Side-chain swaps in a nanobody against a cold shock domain protein

The target is a cold shock domain-containing protein from Bradyrhizobium.

Target sequence: MPKGMVKLFKEDKGFGFIKPDTGGEDIFFHVTSLLPGVTPRPGDRVTFELGVDRRTGRSRADKVMMG

Starting nanobody, numbered sequentially along the chain: EVQLVESGGGLVQPGGSLRLSCAASGFTFSDDYIYWVRQAPGKGLEWVATINYDGDSGYYVDSVKGRFTISRDNAKKSLYLQMNSLRAEDTAVYYCARLGLSYDSSGYFSGFDYYRGQGTLVTVSS

Here is the predicted structure of the unmutated complex.
Amino acid sequence: MPKGMVKLFKEDKGFGFIKPDTGGEDIFFHVTSLLPGVTPRPGDRVTFELGVDRRTGRSRADKVMMG
Amino acid sequence: EVQLVESGGGLVQPGGSLRLSCAASGFTFSDDYIYWVRQAPGKGLEWVATINYDGDSGYYVDSVKGRFTISRDNAKKSLYLQMNSLRAEDTAVYYCARLGLSYDSSGYFSGFDYYRGQGTLVTVSS
């Protein structure tokens, strides 16, 4: 499963970005894509499923979990 | 033309309920994350709730958890906020909003904005 580091989480705005271990573009995640109990902070390691943001065609992170 | 039109606001006593609606047009509603945000008198915008594309998962600010329920109907291009157990601190203009994201030339996140409608006033007062 893809891994990365949380670049930011704007909890008061309901979204964040992950810096993927593979490099390249920042990966958007919506707060509803966090698994229950996950509260990411900048620098946290995360594992996720890679999807597509249907609005932009860019990568999106789904089922985001710590580790 | 992109439009978001909020309705359902009004005057309600503490402990009461209201249901807000948002009618969307001019974009593919089912491809978008949509938010309820609010602005209390003299305050900045506070996000309240958001919902995933298909409407099966909502996320809420702590102050409204258990009292507010967000939902969407993609066929009707509509967003809803059921507000129960209303409190005086819930008094605000409520907006539905789309999140706009900006990226730099390297594909790194560089900014965001909310694109919102005109709002609907909710007043919670005795």

All structures and effects on binding here come from a computer model, not from measurement.

The first mutant of the nanobody is Tyr33Val/Tyr103Arg. Tyr33 in CDR1 rests against target Phe28, His30 and Arg60, and Tyr103 in CDR3 against target Phe17 and Arg58. With these swaps, the nanobody is predicted to bind less strongly, so the starting design remains the current lead. The mutant cannot be placed reliably on the target, perhaps because it gives up rings that cover the target's own aromatic side chains.

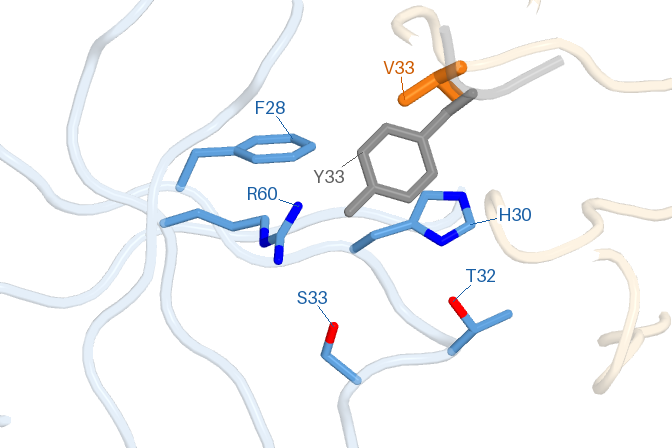
Tyr33Val is overlaid on the starting pose near target Phe28, His30 and Arg60, with the old side chain gray, the new one orange and target residues blue. In every panel, a dashed line is a polar contact in that particular model; only those that persist from model to model count as bonds in the text.

Next comes Ser30Asp/Phe109Tyr. The backbone of Ser30 in CDR1 hydrogen-bonds to target Arg54, while Phe109 in CDR3 lies against target Leu8, Phe15 and Phe17 and bonds through its backbone to target Asp26. Predicted binding stays about level, and the current lead is kept. Both backbone bonds survive, and Tyr109 also reaches target Lys10. Tyrosine probably fits because it preserves the ring.

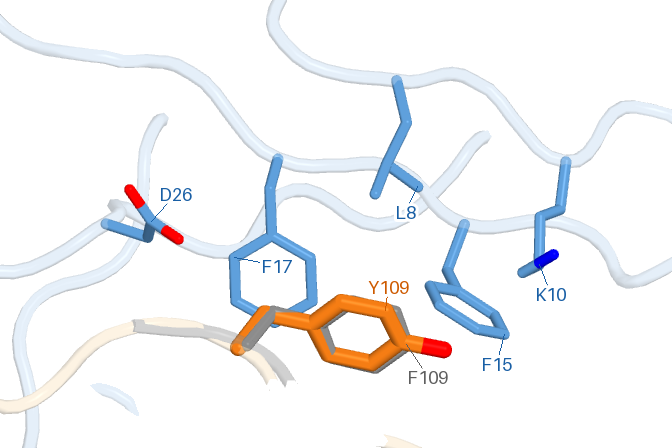
Phe109Tyr is shown among target Leu8, Lys10, Phe15, Phe17 and Asp26.

Asn52Phe/Tyr103His changes a CDR2 residue that only grazes target His30 and Thr32, along with the tyrosine lying on target Phe17 and Arg58. Computed affinity declines from that of the current lead, and neither swap is kept. No dependable pose emerges. Phenylalanine may crowd position 52, or the smaller, more polar histidine may cover target Phe17 less well.

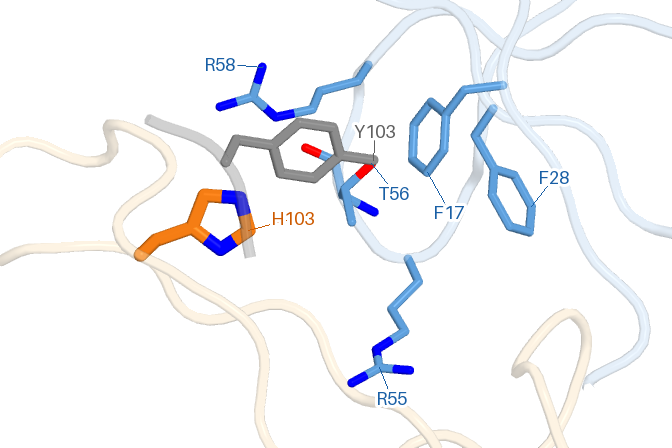
Tyr103His is overlaid on the earlier pose near target Phe17, Phe28 and Arg58.

In Asp32Asn/Leu101Pro, the original CDR1 aspartate forms a salt bridge with target Arg55, and the CDR3 leucine nestles among target Phe15, Phe17 and Phe28. The swaps are expected to leave a weaker binder and are dropped. The new contacts are uncertain, but asparagine cannot form a salt bridge, and proline offers less hydrophobic reach while constraining the loop. Either could explain the loss.

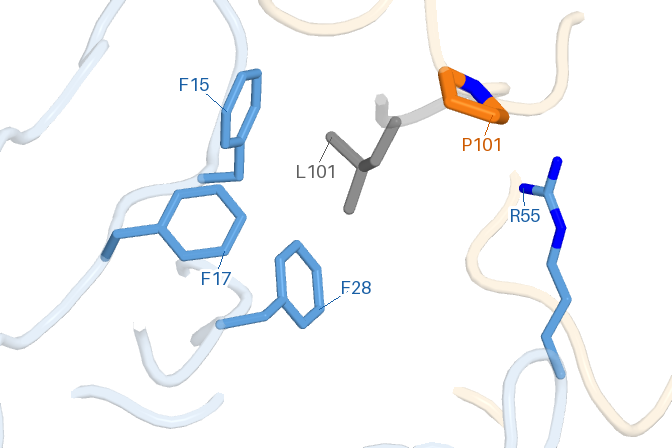
Leu101Pro is overlaid on the earlier pose beside target Phe15, Phe17 and Phe28.

Asp31Gly/Gly107Asn replaces CDR1's salt-bridge partner for target Arg54 and a CDR3 glycine that pairs backbone to backbone with target Asp26. Edited this way, the nanobody is predicted to bind less tightly, so the current lead stands. Its position on the target is unresolved. The lost charge may matter, or a side chain at 107 may hinder the close approach of the backbones.

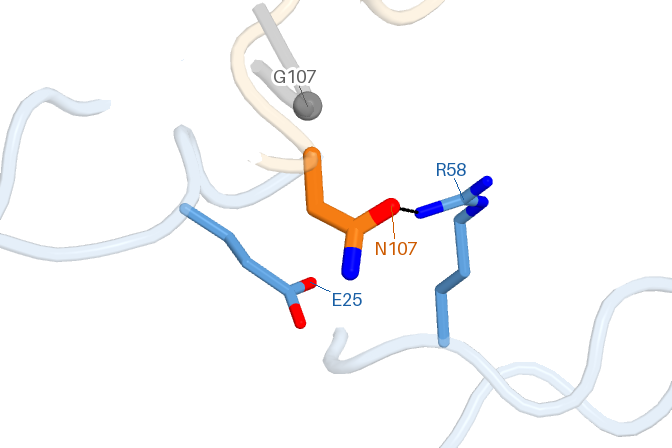
Gly107Asn is shown with target Glu25 and Arg58.

Thr50His/Tyr108Lys alters a CDR2 threonine hydrogen-bonded to target His30 and a CDR3 tyrosine leaning on target Asp26. Modelled binding holds roughly steady, and the swaps are not adopted. His50 touches target His30 and Val31 without the hydrogen bond, while Lys108 stays against target Asp26 and bonds to the backbone of target Gly24. Elsewhere, binder Trp47 loses target Lys13 and binder Leu101 loses target Phe17, so gains and losses may cancel.

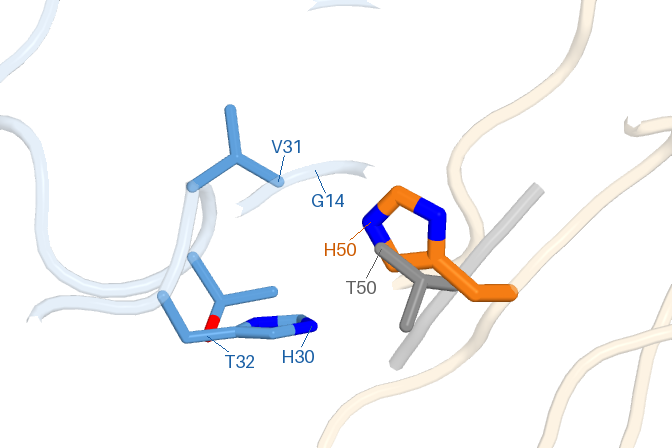
Thr50His is shown near target His30, Val31 and Thr32.

In Asp31Ser/Phe112Tyr, the outgoing aspartate pairs with target Arg54, and the CDR3 phenylalanine lies against target Lys10, Lys13 and Phe15. Predicted affinity falls below that of the current lead, which is retained. Without a trustworthy pose, the missing salt bridge and the added hydroxyl in a packed site are both plausible causes.

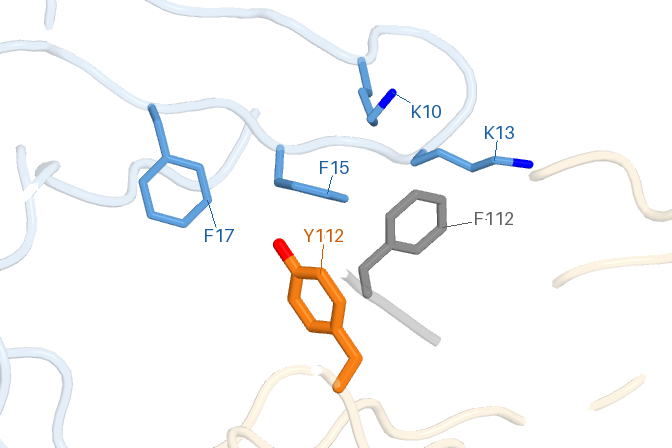
Phe112Tyr is overlaid on the earlier pose beside target Lys10, Lys13 and Phe15.

Ile51Leu/Tyr108Arg exchanges a CDR2 residue that just brushes target His30 and Thr32, and again the tyrosine on target Asp26. The result is predicted to be about an equally good binder, and the current lead stays. Both new residues keep the old contacts, and binder Tyr35 settles against target His30. Position 108 seems to accept a long, positive side chain, with no evident reward for placing it near the aspartate.

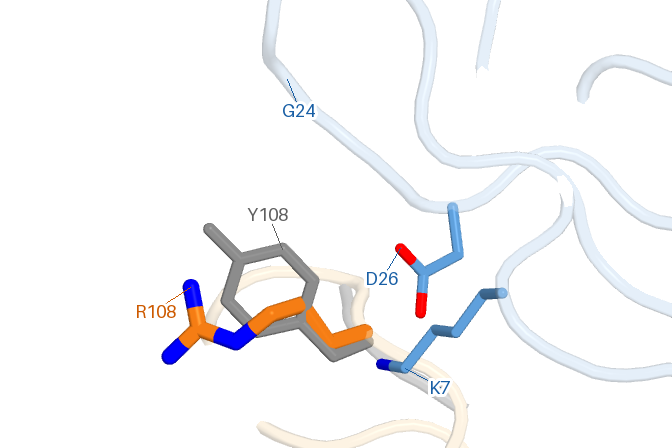
Tyr108Arg is shown with target Lys7, Gly24 and Asp26.

The next mutant is Tyr53Trp/Leu99Arg. Tyr53 in CDR2 lies against target Arg54 and Arg60 and bonds to the former's backbone. Leu99 in CDR3 covers target Phe15 and Phe28, with a backbone bond to target Arg55. So altered, the nanobody is expected to bind less strongly, and the swaps are discarded. No firm pose is found. A charge pushed onto a hydrophobic patch is a likely cost, though tryptophan's bulk could contribute.

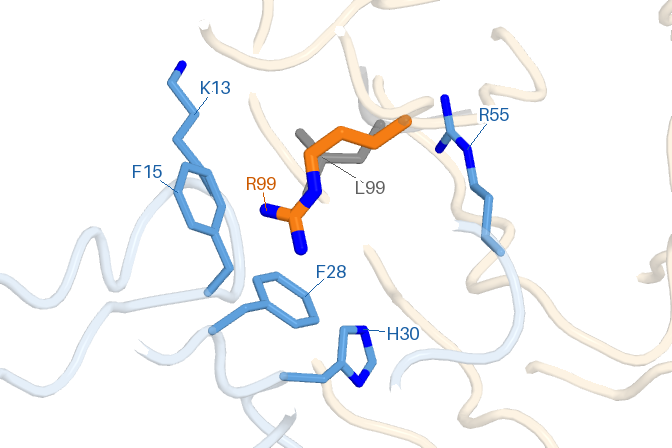
Leu99Arg is overlaid on the earlier pose near target Phe15, Phe28 and Arg55.

Asp31Tyr/Tyr53Ser replaces both the aspartate paired with target Arg54 and the tyrosine lying on target Arg54 and Arg60. Computed binding goes down, leaving the current lead in place. The contacts again cannot be read with confidence. Every mutant lacking Asp31 has fared worse, which suggests that its charge helps, although each carries a second swap.

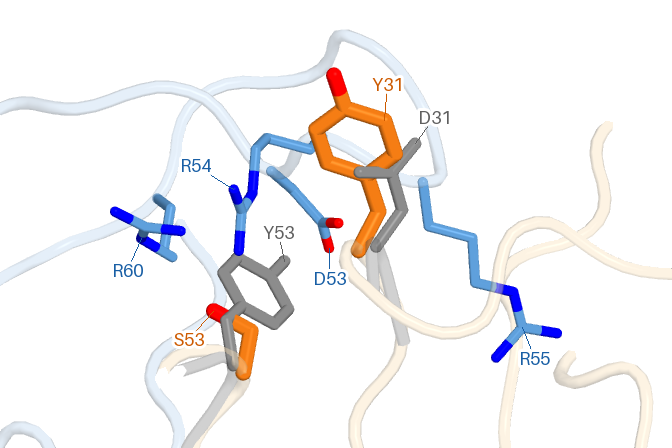
Asp31Tyr/Tyr53Ser is overlaid on the earlier pose near target Arg54, Arg55 and Arg60.

Thr50Ile/Tyr53Val removes the hydroxyls of residues that bond to target His30 and the backbone of target Arg54, respectively. Predicted affinity shows no real departure from the current lead, which is kept. Ile50 touches target His30 and Val31, Val53 makes no lasting contact, and binder Tyr35 loses its bond to target His30. The ring at 53 may be dispensable, or isoleucine's packing may compensate.

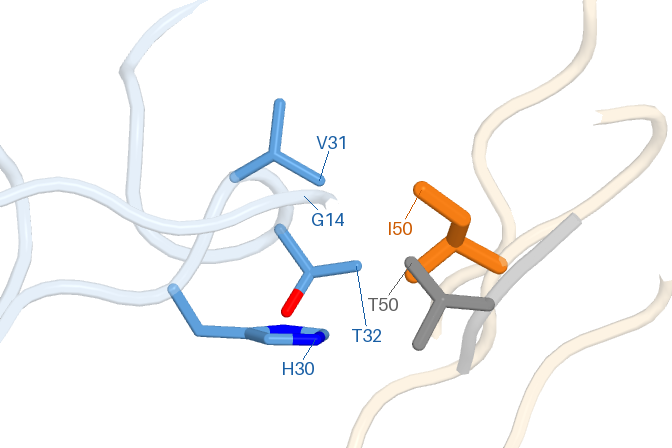
Thr50Ile is shown near target His30, Val31 and Thr32.

Gly100Leu/Ser102Tyr lies within CDR3, where Gly100 only skims target Arg55 and Ser102 has no consistent partner. These swaps are predicted to make a stronger binder, and the mutant becomes the current lead. Neither new side chain holds on to the target, although framework Trp47 now touches target Gly14. The contacts do not explain the gain, but replacing a flexible glycine might steady the loop.

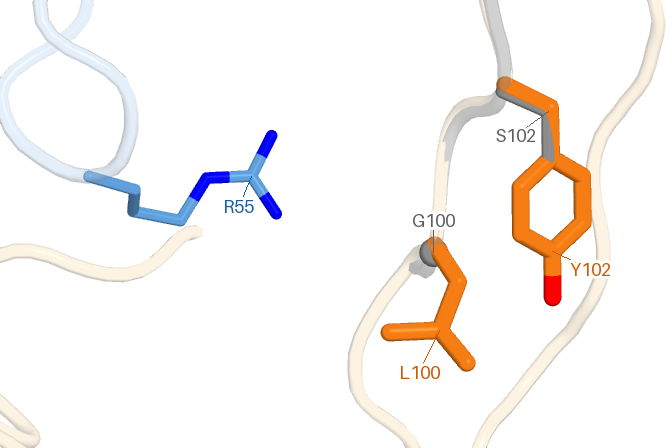
Gly100Leu/Ser102Tyr is shown with target Arg55.

On this background comes Phe109Tyr/Tyr114Leu. Phe109 sits on target Leu8, Phe15 and Phe17, and Tyr114 in CDR3 touches target Lys13 and bonds to its backbone. With this pair, the nanobody is predicted to bind far more strongly, and both swaps join the current lead. Tyr109 keeps the old contacts, while Leu114 lets go of the target. Binder Tyr59 gains a bond to the backbone of target Glu11, and binder Trp47 loses target Asp12 and Gly14. A small resettling of the interface may help, but the size of the gain is unexplained.

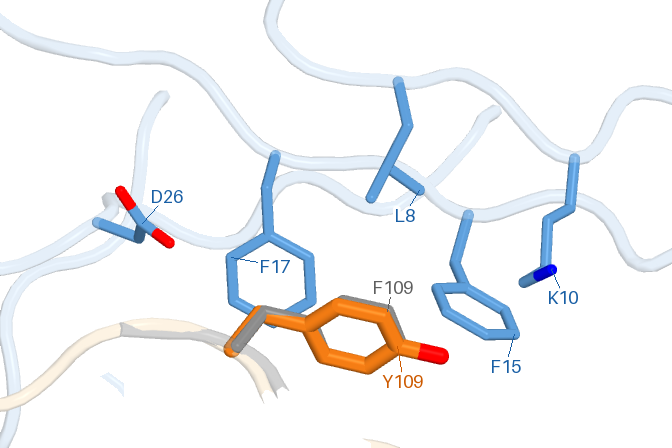
Phe109Tyr is shown among target Leu8, Phe15, Phe17 and Asp26.

In Tyr53Ser/Tyr109Leu, the first tyrosine lies against target Arg54 and Arg60, now hydrogen-bonding to the latter, and the second spans target Leu8, Phe15 and Phe17. Modelled binding drops sharply, and the mutant is set aside. Ser53 has no stable partner, Leu109 retains only target Phe17, and the backbone bonds from binder positions 107 and 109 to target Asp26 disappear. Leucine probably cannot fill the ring's place, loosening this stretch of CDR3.

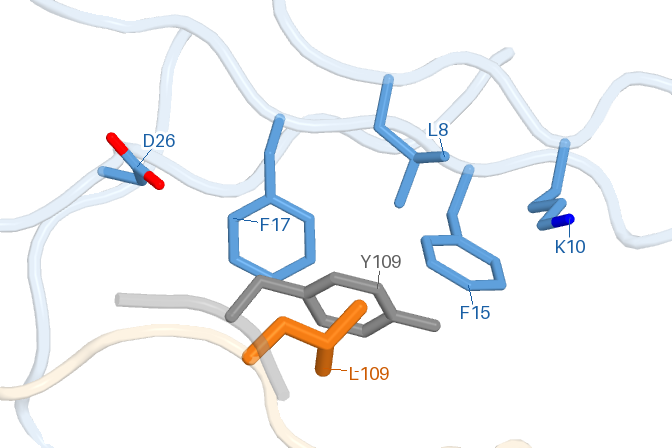
Tyr109Leu is shown among target Leu8, Phe15, Phe17 and Asp26.

Ser57Thr/Tyr109Phe enlarges a CDR2 serine that scarcely meets target Thr32 and removes the hydroxyl from the ring on target Leu8, Phe15 and Phe17. Computed affinity about matches that of the current lead, which stays. Thr57 rests on target Thr32, Phe109 keeps the tyrosine's contacts, and binder Tyr53 slips off target Arg54. At 109, the ring appears to matter more than the hydroxyl.

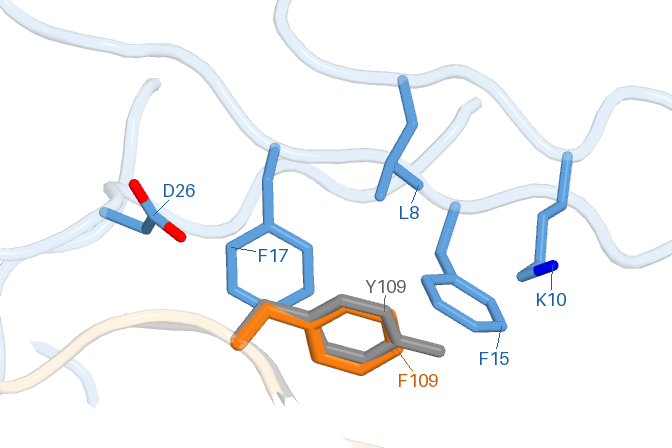
Tyr109Phe is shown among target Leu8, Phe15, Phe17 and Asp26.

Ser30Phe/Tyr53Ser changes a serine that by now only grazes target Arg54, and the tyrosine against target Arg54 and Arg60. The pair is expected to yield a stronger binder and is carried into the current lead. Neither new residue keeps a contact with the target, so the structure offers no clear reason. Since serine at 53 is tolerated here, the large loss with Tyr53Ser/Tyr109Leu more likely comes from position 109.

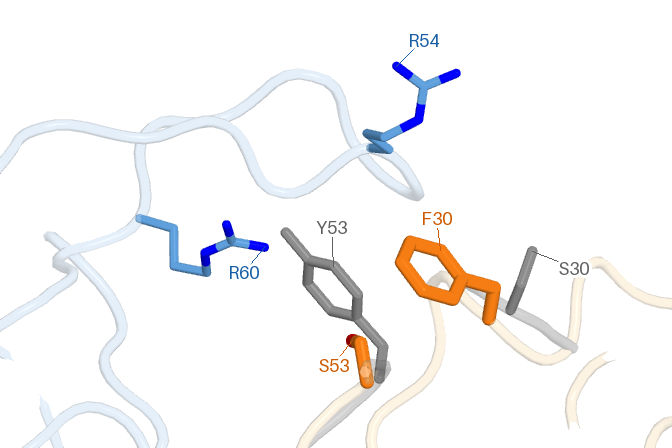
Ser30Phe/Tyr53Ser is shown with target Arg54 and Arg60.

Tyr108Asn/Tyr109Val replaces neighboring rings that both touch target Asp26, the second also covering target Leu8, Phe15 and Phe17. This mutant is predicted to bind less strongly and is not kept. Asn108 bonds to target Lys19. Val109 preserves the backbone bond to target Asp26 but packs against target Phe17 alone. Binder Leu101 also loses target Phe15, and binder Tyr35 its bond to target His30. Again, an aliphatic residue at 109 seems too small for the patch.

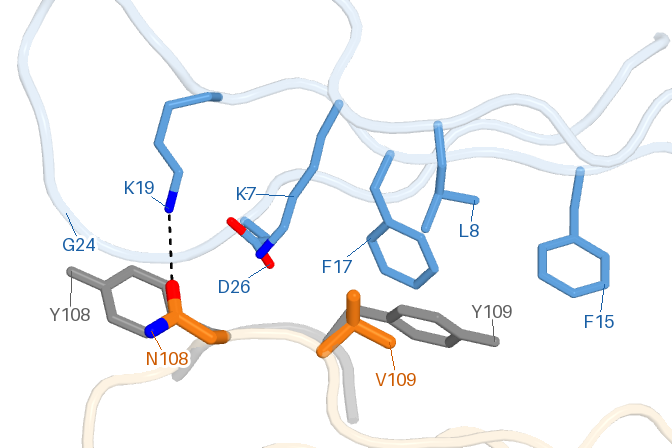
Tyr108Asn/Tyr109Val is shown with target Leu8, Phe15, Phe17, Lys19 and Asp26.

In Tyr35Trp/Asn52Tyr, the original CDR1 tyrosine bonds to target His30 and the backbone of target Lys13, and the asparagine rests on target Thr32. Predicted binding falls steeply, so the current lead stands. Trp35 keeps the backbone bond but merely touches target His30, while Tyr52 leaves target Thr32 to lie against and bond with target Arg60. The larger rings may fit poorly despite these contacts, though their effects cannot be separated.

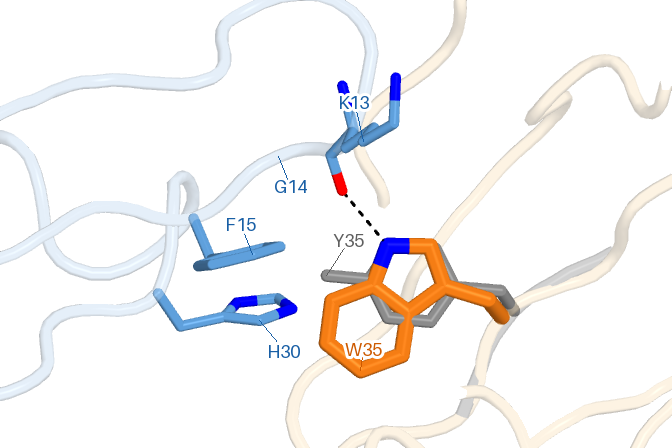
Tyr35Trp is shown near target Lys13, Phe15 and His30.

The best design overall carries Ser30Phe/Tyr53Ser/Gly100Leu/Ser102Tyr/Phe109Tyr/Tyr114Leu. It is predicted to bind far more strongly than the starting nanobody, and its interface is modelled with confidence.

Final sequence: EVQLVESGGGLVQPGGSLRLSCAASGFTFFDDYIYWVRQAPGKGLEWVATINSDGDSGYYVDSVKGRFTISRDNAKKSLYLQMNSLRAEDTAVYYCARLLLYYDSSGYYSGFDLYRGQGTLVTVSS

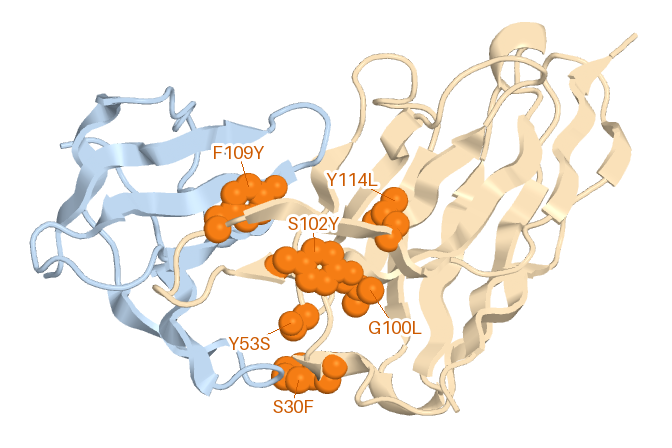
The final complex is shown with the target pale blue, the binder pale orange and the side chains that differ from the start as orange spheres.

The predictions favor a binder that covers target Phe15, Phe17 and Phe28 with hydrophobic side chains: leucines at 99 and 101, and aromatic rings at 33, 103, 109 and 112. Either phenylalanine or tyrosine serves at 109. Around this core, they favor keeping binder Asp31 and Asp32 beside target Arg54 and Arg55, binder Tyr35 bonded to target His30, and binder Gly107 against the backbone of target Asp26.

Binder positions 50, 53 and 108 accept varied side chains, and the predicted gains come mostly with swaps that end up without lasting target contact, at 30, 53, 100, 102 and 114. Because all swaps come in pairs, these assignments remain inferences. The predictions argue against a charge at 99, proline at 101, a smaller aliphatic residue at 109, bulkier rings at 35 and 52, and loss of the CDR1 aspartates.